# Side-chain edits at a nanobody interface with an eL8/eL30/eS12/Gadd45 domain protein

The starting design is a 121-residue nanobody modelled against a ribosomal protein eL8/eL30/eS12/Gadd45 domain-containing protein from Lactobacillaceae.

Target sequence: MTPEQQLLNLLGLAQRAGQLVTGEPMVLAAIKAGNIRFLWVANDMGASSKKKLTDKASFYHVPVSTAFNVAELSQATGRQRSALGVSNAGFAKKMQTLLDKMK

Starting nanobody sequence: EVQLVESGGGLVQPGGSLTLSCAASGFPVSSRQMAWYRQAPGKKRELVAGILRNGNTAYADSVKGRFTISRDNAKNSVYLQMNSLRAEDTAVYYCAAQDDYNDDAGNFKYWGQGTLVTVSS

Residues are numbered sequentially along each chain, not by an antibody scheme. All structures and changes in binding described here are computed predictions, not measurements.

The nanobody's CDR2 lies across target residues Gln15, Gly18, Val21, Met26, Ala29, Asn35 and Ser87. Gln33 of CDR1 and Gln98 of CDR3 hydrogen-bond to target Thr22, and CDR3 also reaches target Gly23 and Arg79. From the framework, Leu47 rests on target Pro25 and Met26, while Asp61 forms a salt bridge with target Lys32. Each step edits the parent sequence, meaning the best nanobody so far.

## 1. Y101W

Tyr101 in CDR3, which grazes target Arg79, becomes tryptophan. Predicted binding is essentially unchanged, and the parent sequence stays. The larger ring cannot be placed reliably, so its contacts are unknown.

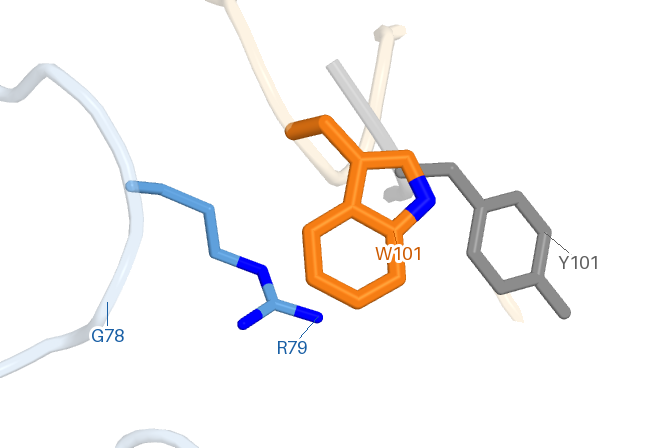
Y101W beside target Gly78 and Arg79, with the old side chain gray, the new one orange and target residues blue. Dashes in these pictures mark polar contacts in a single prediction; the text follows the consensus of the predictions, so the two can differ.

## 2. Y59F

This edit removes the hydroxyl from Tyr59, a CDR2 residue in marginal contact with target Ala29. The variant scores level with the parent sequence and is not kept. Its geometry is uncertain, but the hydroxyl appears dispensable.

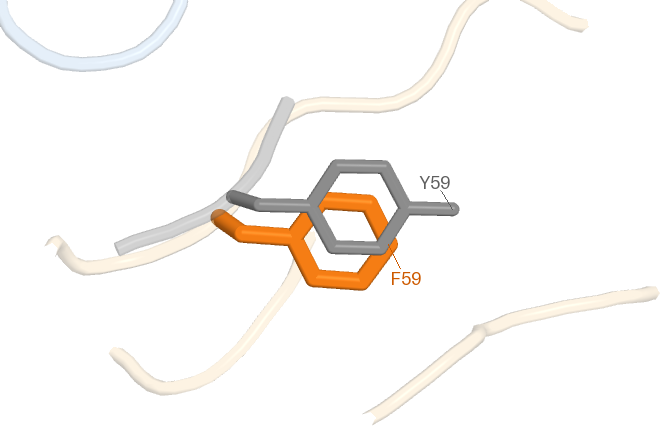
Y59F, with no target residue near enough to be drawn.

## 3. T57W

Tryptophan replaces CDR2 Thr57, whose backbone hydrogen-bonds to target Asn35. The edit is expected neither to help nor to hurt, and is set aside. No dependable structure emerges, though a backbone contact may be indifferent to the side chain.

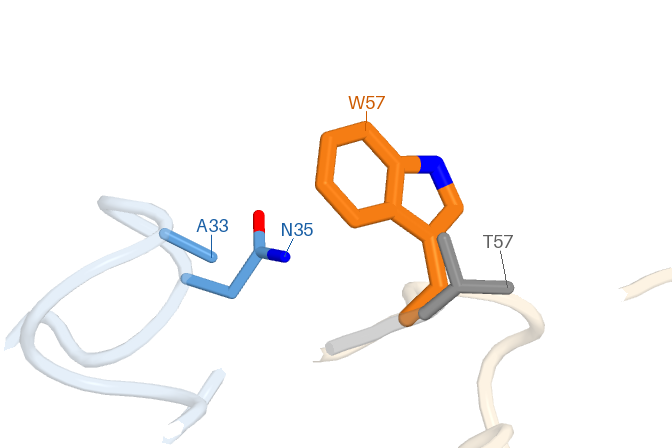
T57W with target Ala33 and Asn35.

## 4. D100W

Asp100 in CDR3, bonded through its backbone to target Arg79, becomes tryptophan. The modelled interaction gets weaker, so aspartate stays. The new contacts are unresolved, but a small acid plausibly suits this arginine-bearing target loop better than a bulky neutral ring.

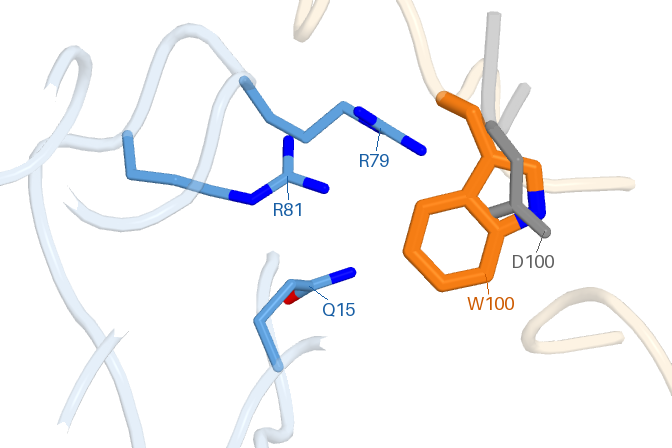
D100W with target Gln15, Arg79 and Arg81.

## 5. Q98E

Glutamate replaces Gln98, the CDR3 amide that hydrogen-bonds to target Thr22. Predicted binding is greatly improved, and the variant becomes the parent sequence. Glu98 forms a salt bridge with target Arg81, while the nanobody's Asp100 exchanges its backbone bond to target Arg79 for a salt bridge. Because glutamate adds a negative charge with almost no change in shape, charge complementarity is the likely cause.

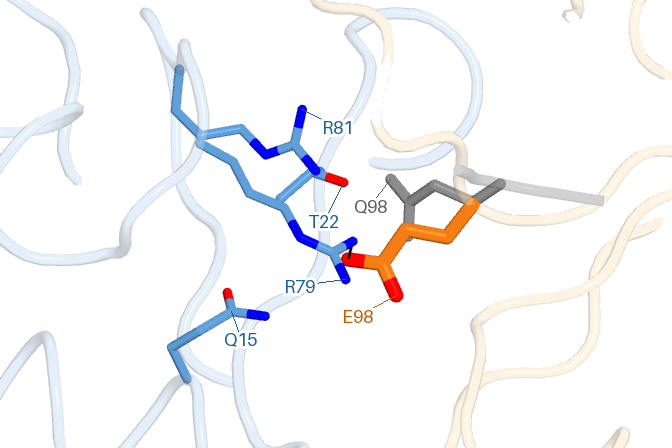
Q98E among target Gln15, Thr22, Arg79 and Arg81.

## 6. Y59T

The nanobody's Tyr59, just within reach of target Ala29, becomes threonine. The variant scores below the parent sequence and is dropped. Thr59 makes no persistent target contact. Since phenylalanine is tolerated here, the aromatic ring may support the nanobody's own structure around CDR2.

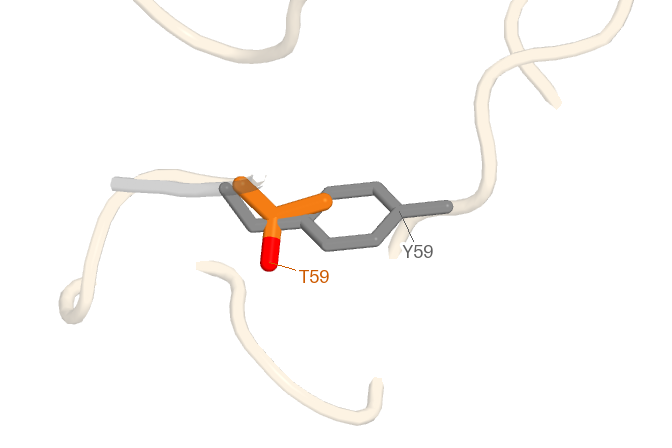
Y59T, with no target residue close enough to appear.

## 7. G50D and N56L

In CDR2, aspartate replaces Gly50, which brushes target Met26, and leucine replaces Asn56, which lies against target Asn35. The modelled interaction gets much weaker, and the pair is discarded. The variant has no trustworthy placement. A charge beside nonpolar Met26 could be costly, but this step cannot separate the edits.

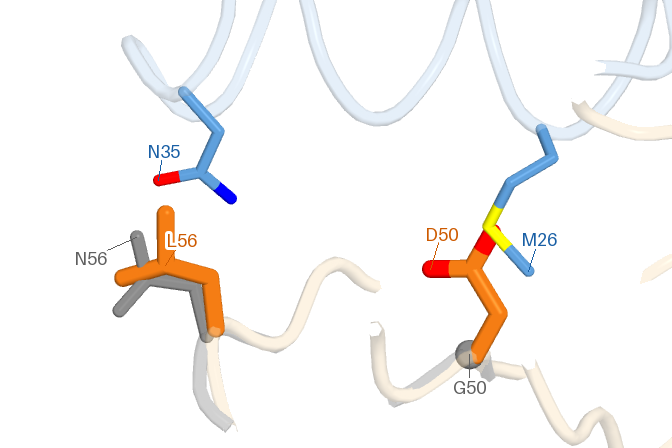
G50D and N56L laid onto the earlier design's pose, with target Met26 and Asn35.

## 8. L52V

Leu52 in CDR2, resting on target Val21 and Met26, is shortened to valine. The edit is expected to help and enters the parent sequence. Val52 keeps only the Val21 contact, but nanobody Asn54 gains a hydrogen bond to target Gln19, and nanobody Ala58 now meets target Ala30. The smaller hydrophobic side chain may let the loop settle more closely.

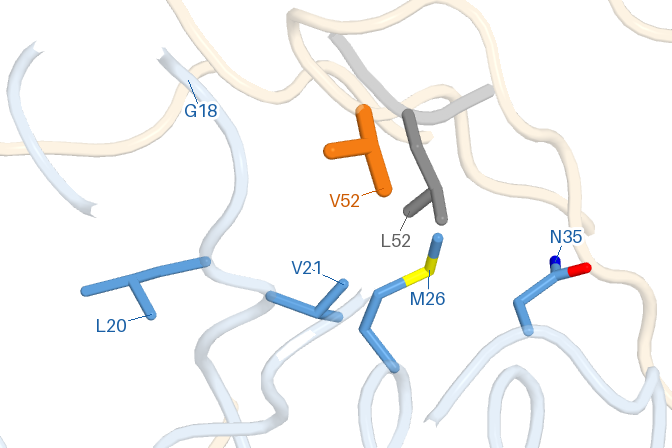
L52V with target Gly18, Leu20, Val21, Met26 and Asn35.

## 9. G50M and E98Y

Nanobody Gly50, at the edge of target Met26, becomes methionine, while Glu98, paired with target Arg81, becomes tyrosine. Predicted binding is reduced, and neither edit is kept. Met50 lies against target Met26, Ala29 and Ala30. Tyr98 contacts target Thr22 and Gly23, hydrogen-bonding to the latter's backbone. However, the salt bridge is gone, and nanobody Leu47 leaves target Pro25 and Met26. The added contacts apparently fail to repay such losses, though either edit could be responsible.

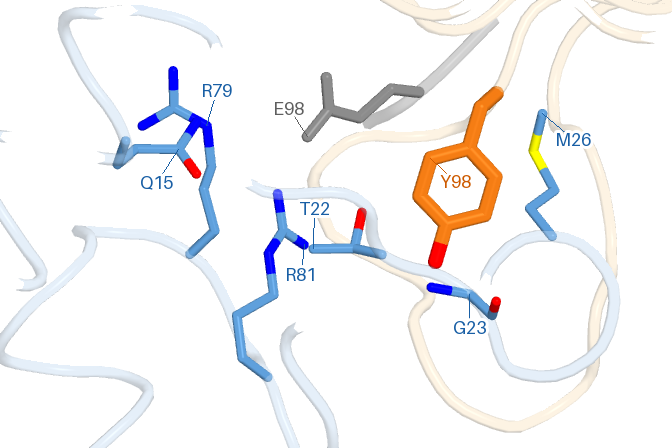
E98Y with target Gln15, Thr22, Gly23, Met26, Arg79 and Arg81.

## 10. G50Y

Tyrosine takes the place of nanobody Gly50, which only skims target Met26. The variant scores far below the parent sequence, so glycine stays. No reliable arrangement is found; the ring probably needs more room than the facing target helix allows.

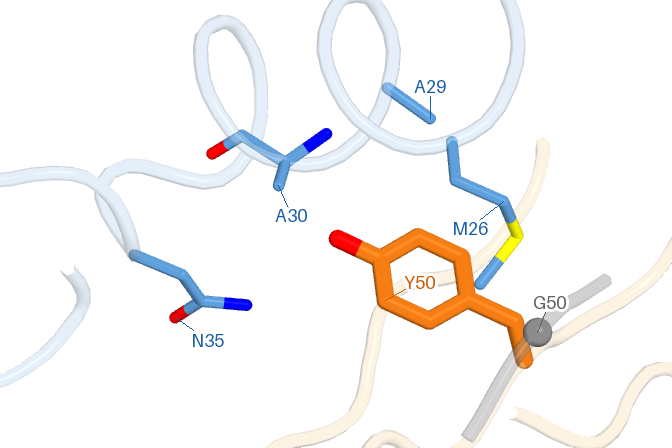
G50Y with target Met26, Ala29, Ala30 and Asn35.

## 11. R53T and D100W

Threonine replaces CDR2 Arg53, which hydrogen-bonds to the backbone of target Gln15 and Arg16 and leans on Gly18. Tryptophan replaces CDR3 Asp100, which has a salt bridge to target Arg79 and a backbone bond with Gln80. Together the edits are expected to hurt considerably and are rejected. Thr53 bonds only to the Gly18 backbone, while Trp100 rests on Arg79 and retains the Gln80 bond. Lost reach and lost charge may both contribute.

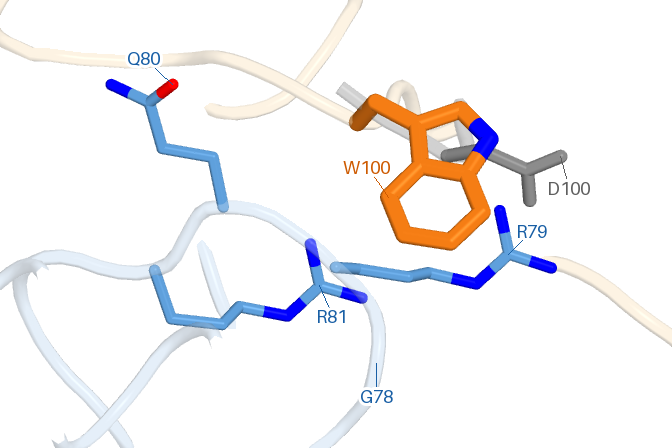
D100W with target Gly78, Arg79, Gln80 and Arg81.

## 12. N56S and E98M

Nanobody Asn56, against target Asn35, becomes serine, and Glu98, the partner of target Arg81, becomes methionine. Predicted binding is sharply reduced, leaving the parent sequence in place. Ser56 scarcely reaches Asn35, and Met98 touches target Thr22 but cannot form a salt bridge. Losing the acid is a likely cause, although the serine may share the cost.

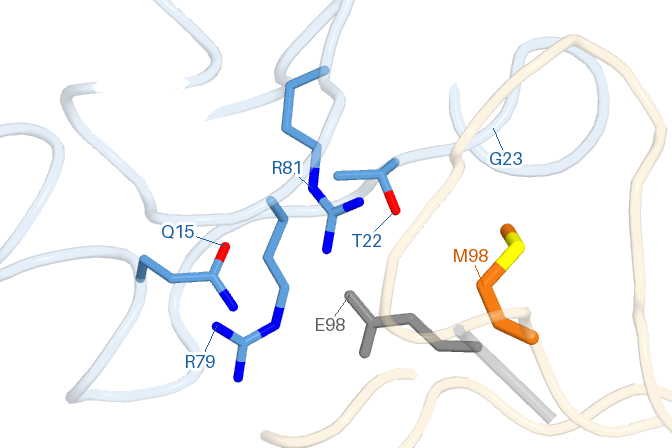
E98M with target Gln15, Thr22, Gly23, Arg79 and Arg81.

## 13. N56L and Y59F

In CDR2, leucine replaces Asn56, which contacts target Asn35, and phenylalanine replaces Tyr59, which grazes target Ala29. The modelled interaction gets stronger, and both edits join the parent sequence. Each new residue keeps its predecessor's contact. Nanobody Asn54 gains a backbone-to-backbone hydrogen bond with target Gly18, while Gln33 loses contact with target Met26.

Y59F alone is neutral in step 2, which hints that Leu56 helps seat the loop, but the leucine is never tested alone. Its acceptance here also makes Asp50 the likelier problem in step 7.

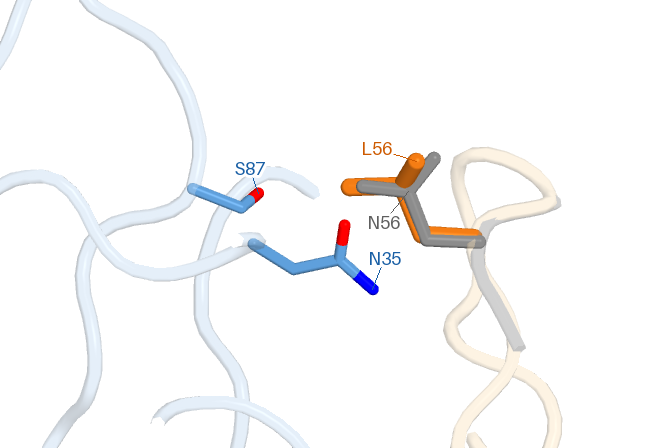
N56L with target Asn35 and Ser87.

## 14. Q33S

Gln33 in CDR1, hydrogen-bonded to the backbone of target Thr22, becomes serine. The variant scores far below the parent sequence and is abandoned. Its contacts cannot be assigned with confidence, but serine is probably too short to make the same bond.

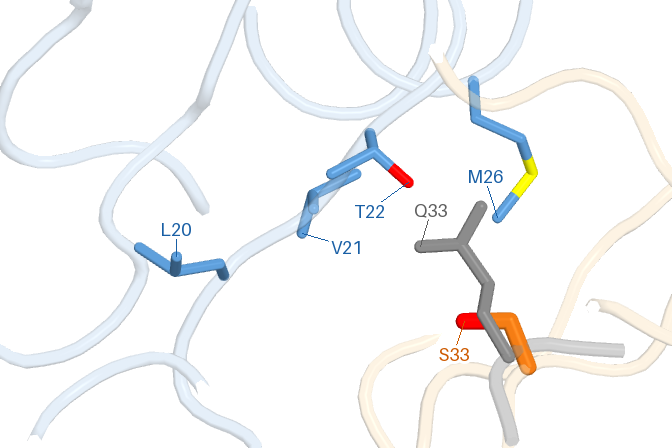
Q33S with target Leu20, Val21, Thr22 and Met26.

## 15. N54G

Glycine replaces CDR2 Asn54, which hydrogen-bonds to target Gln19 and Ser87 and shares a backbone bond with Gly18. The modelled interaction gets much weaker, so asparagine is retained. Gly54 preserves only the backbone bond. The amide's contacts therefore seem important, and glycine may also loosen the loop.

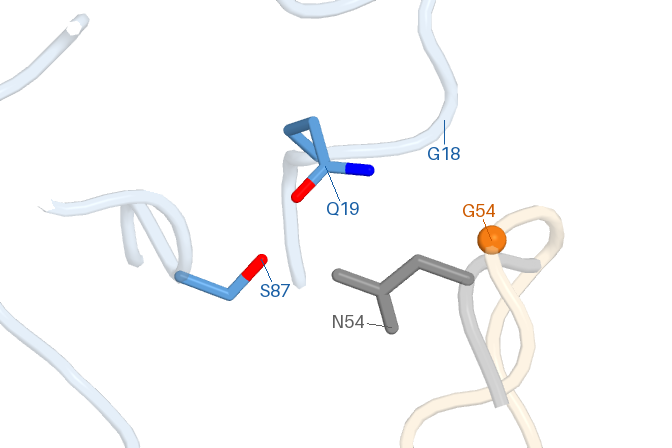
N54G with target Gly18, Gln19 and Ser87.

## 16. D99S

Asp99 in CDR3, in glancing contact with target Arg79 and Arg81, becomes serine. Predicted binding is about unchanged, and the parent sequence stands. Ser99 hydrogen-bonds to Arg81 through its backbone. This acid forms no salt bridge, which may explain why its removal matters little.

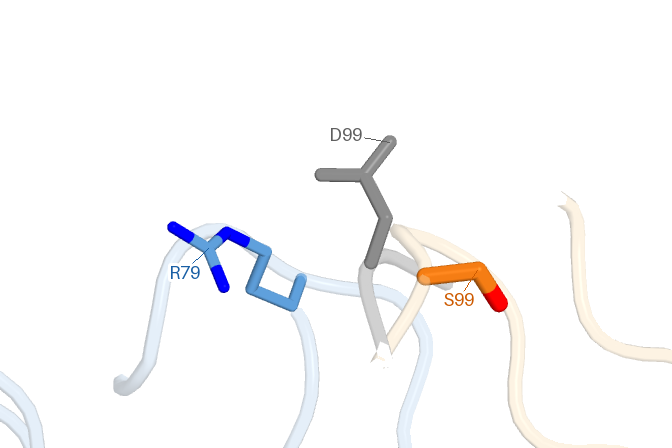
D99S beside target Arg79.

## The final design and what the target favors

The best design carries L52V, N56L, Y59F and Q98E. It scores far above the starting design, and its interface is predicted with confidence.

Final nanobody sequence: EVQLVESGGGLVQPGGSLTLSCAASGFPVSSRQMAWYRQAPGKKRELVAGIVRNGLTAFADSVKGRFTISRDNAKNSVYLQMNSLRAEDTAVYYCAAEDDYNDDAGNFKYWGQGTLVTVSS

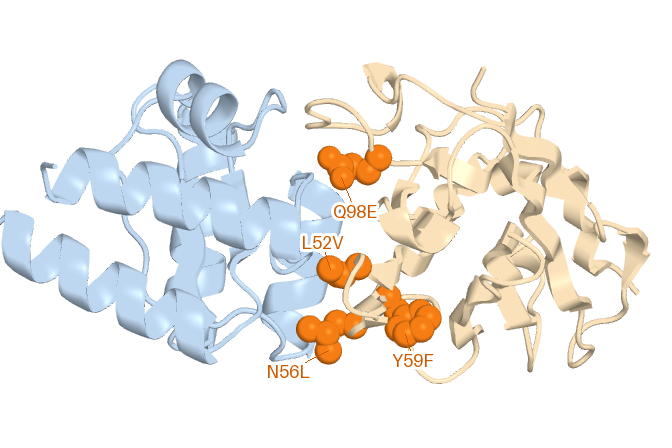
The final complex, with the target pale blue, the nanobody pale orange and side chains that differ from the start as orange spheres.

The predictions favor an acid at nanobody position 98, where glutamate pairs with target Arg81 and, in the final model, hydrogen-bonds to Thr22. Placement of the charge seems to matter, since neighboring Asp99 is replaceable. Asp100 is preferred to tryptophan, although its final contact is a backbone bond to target Arg81.

They also favor polar side chains long enough to reach their partners: nanobody Gln33 for the target's Thr22 backbone, Asn54 for target Gln19 and Ser87, and, less certainly, Arg53 for the target backbone at Gln15 and Arg16. Nonpolar contact comes from a compact Val52 on target Val21, Leu56 against target Asn35, and the unedited Leu47 and Ala58 along the target's Met26 helix. Nanobody position 59 does best with an aromatic ring, and position 50 with glycine, as every variant with a side chain there scores lower. The changes to avoid, on these predictions, are bulk at 50 or 100, loss of the acid at 98, and shortening at 33 or 54.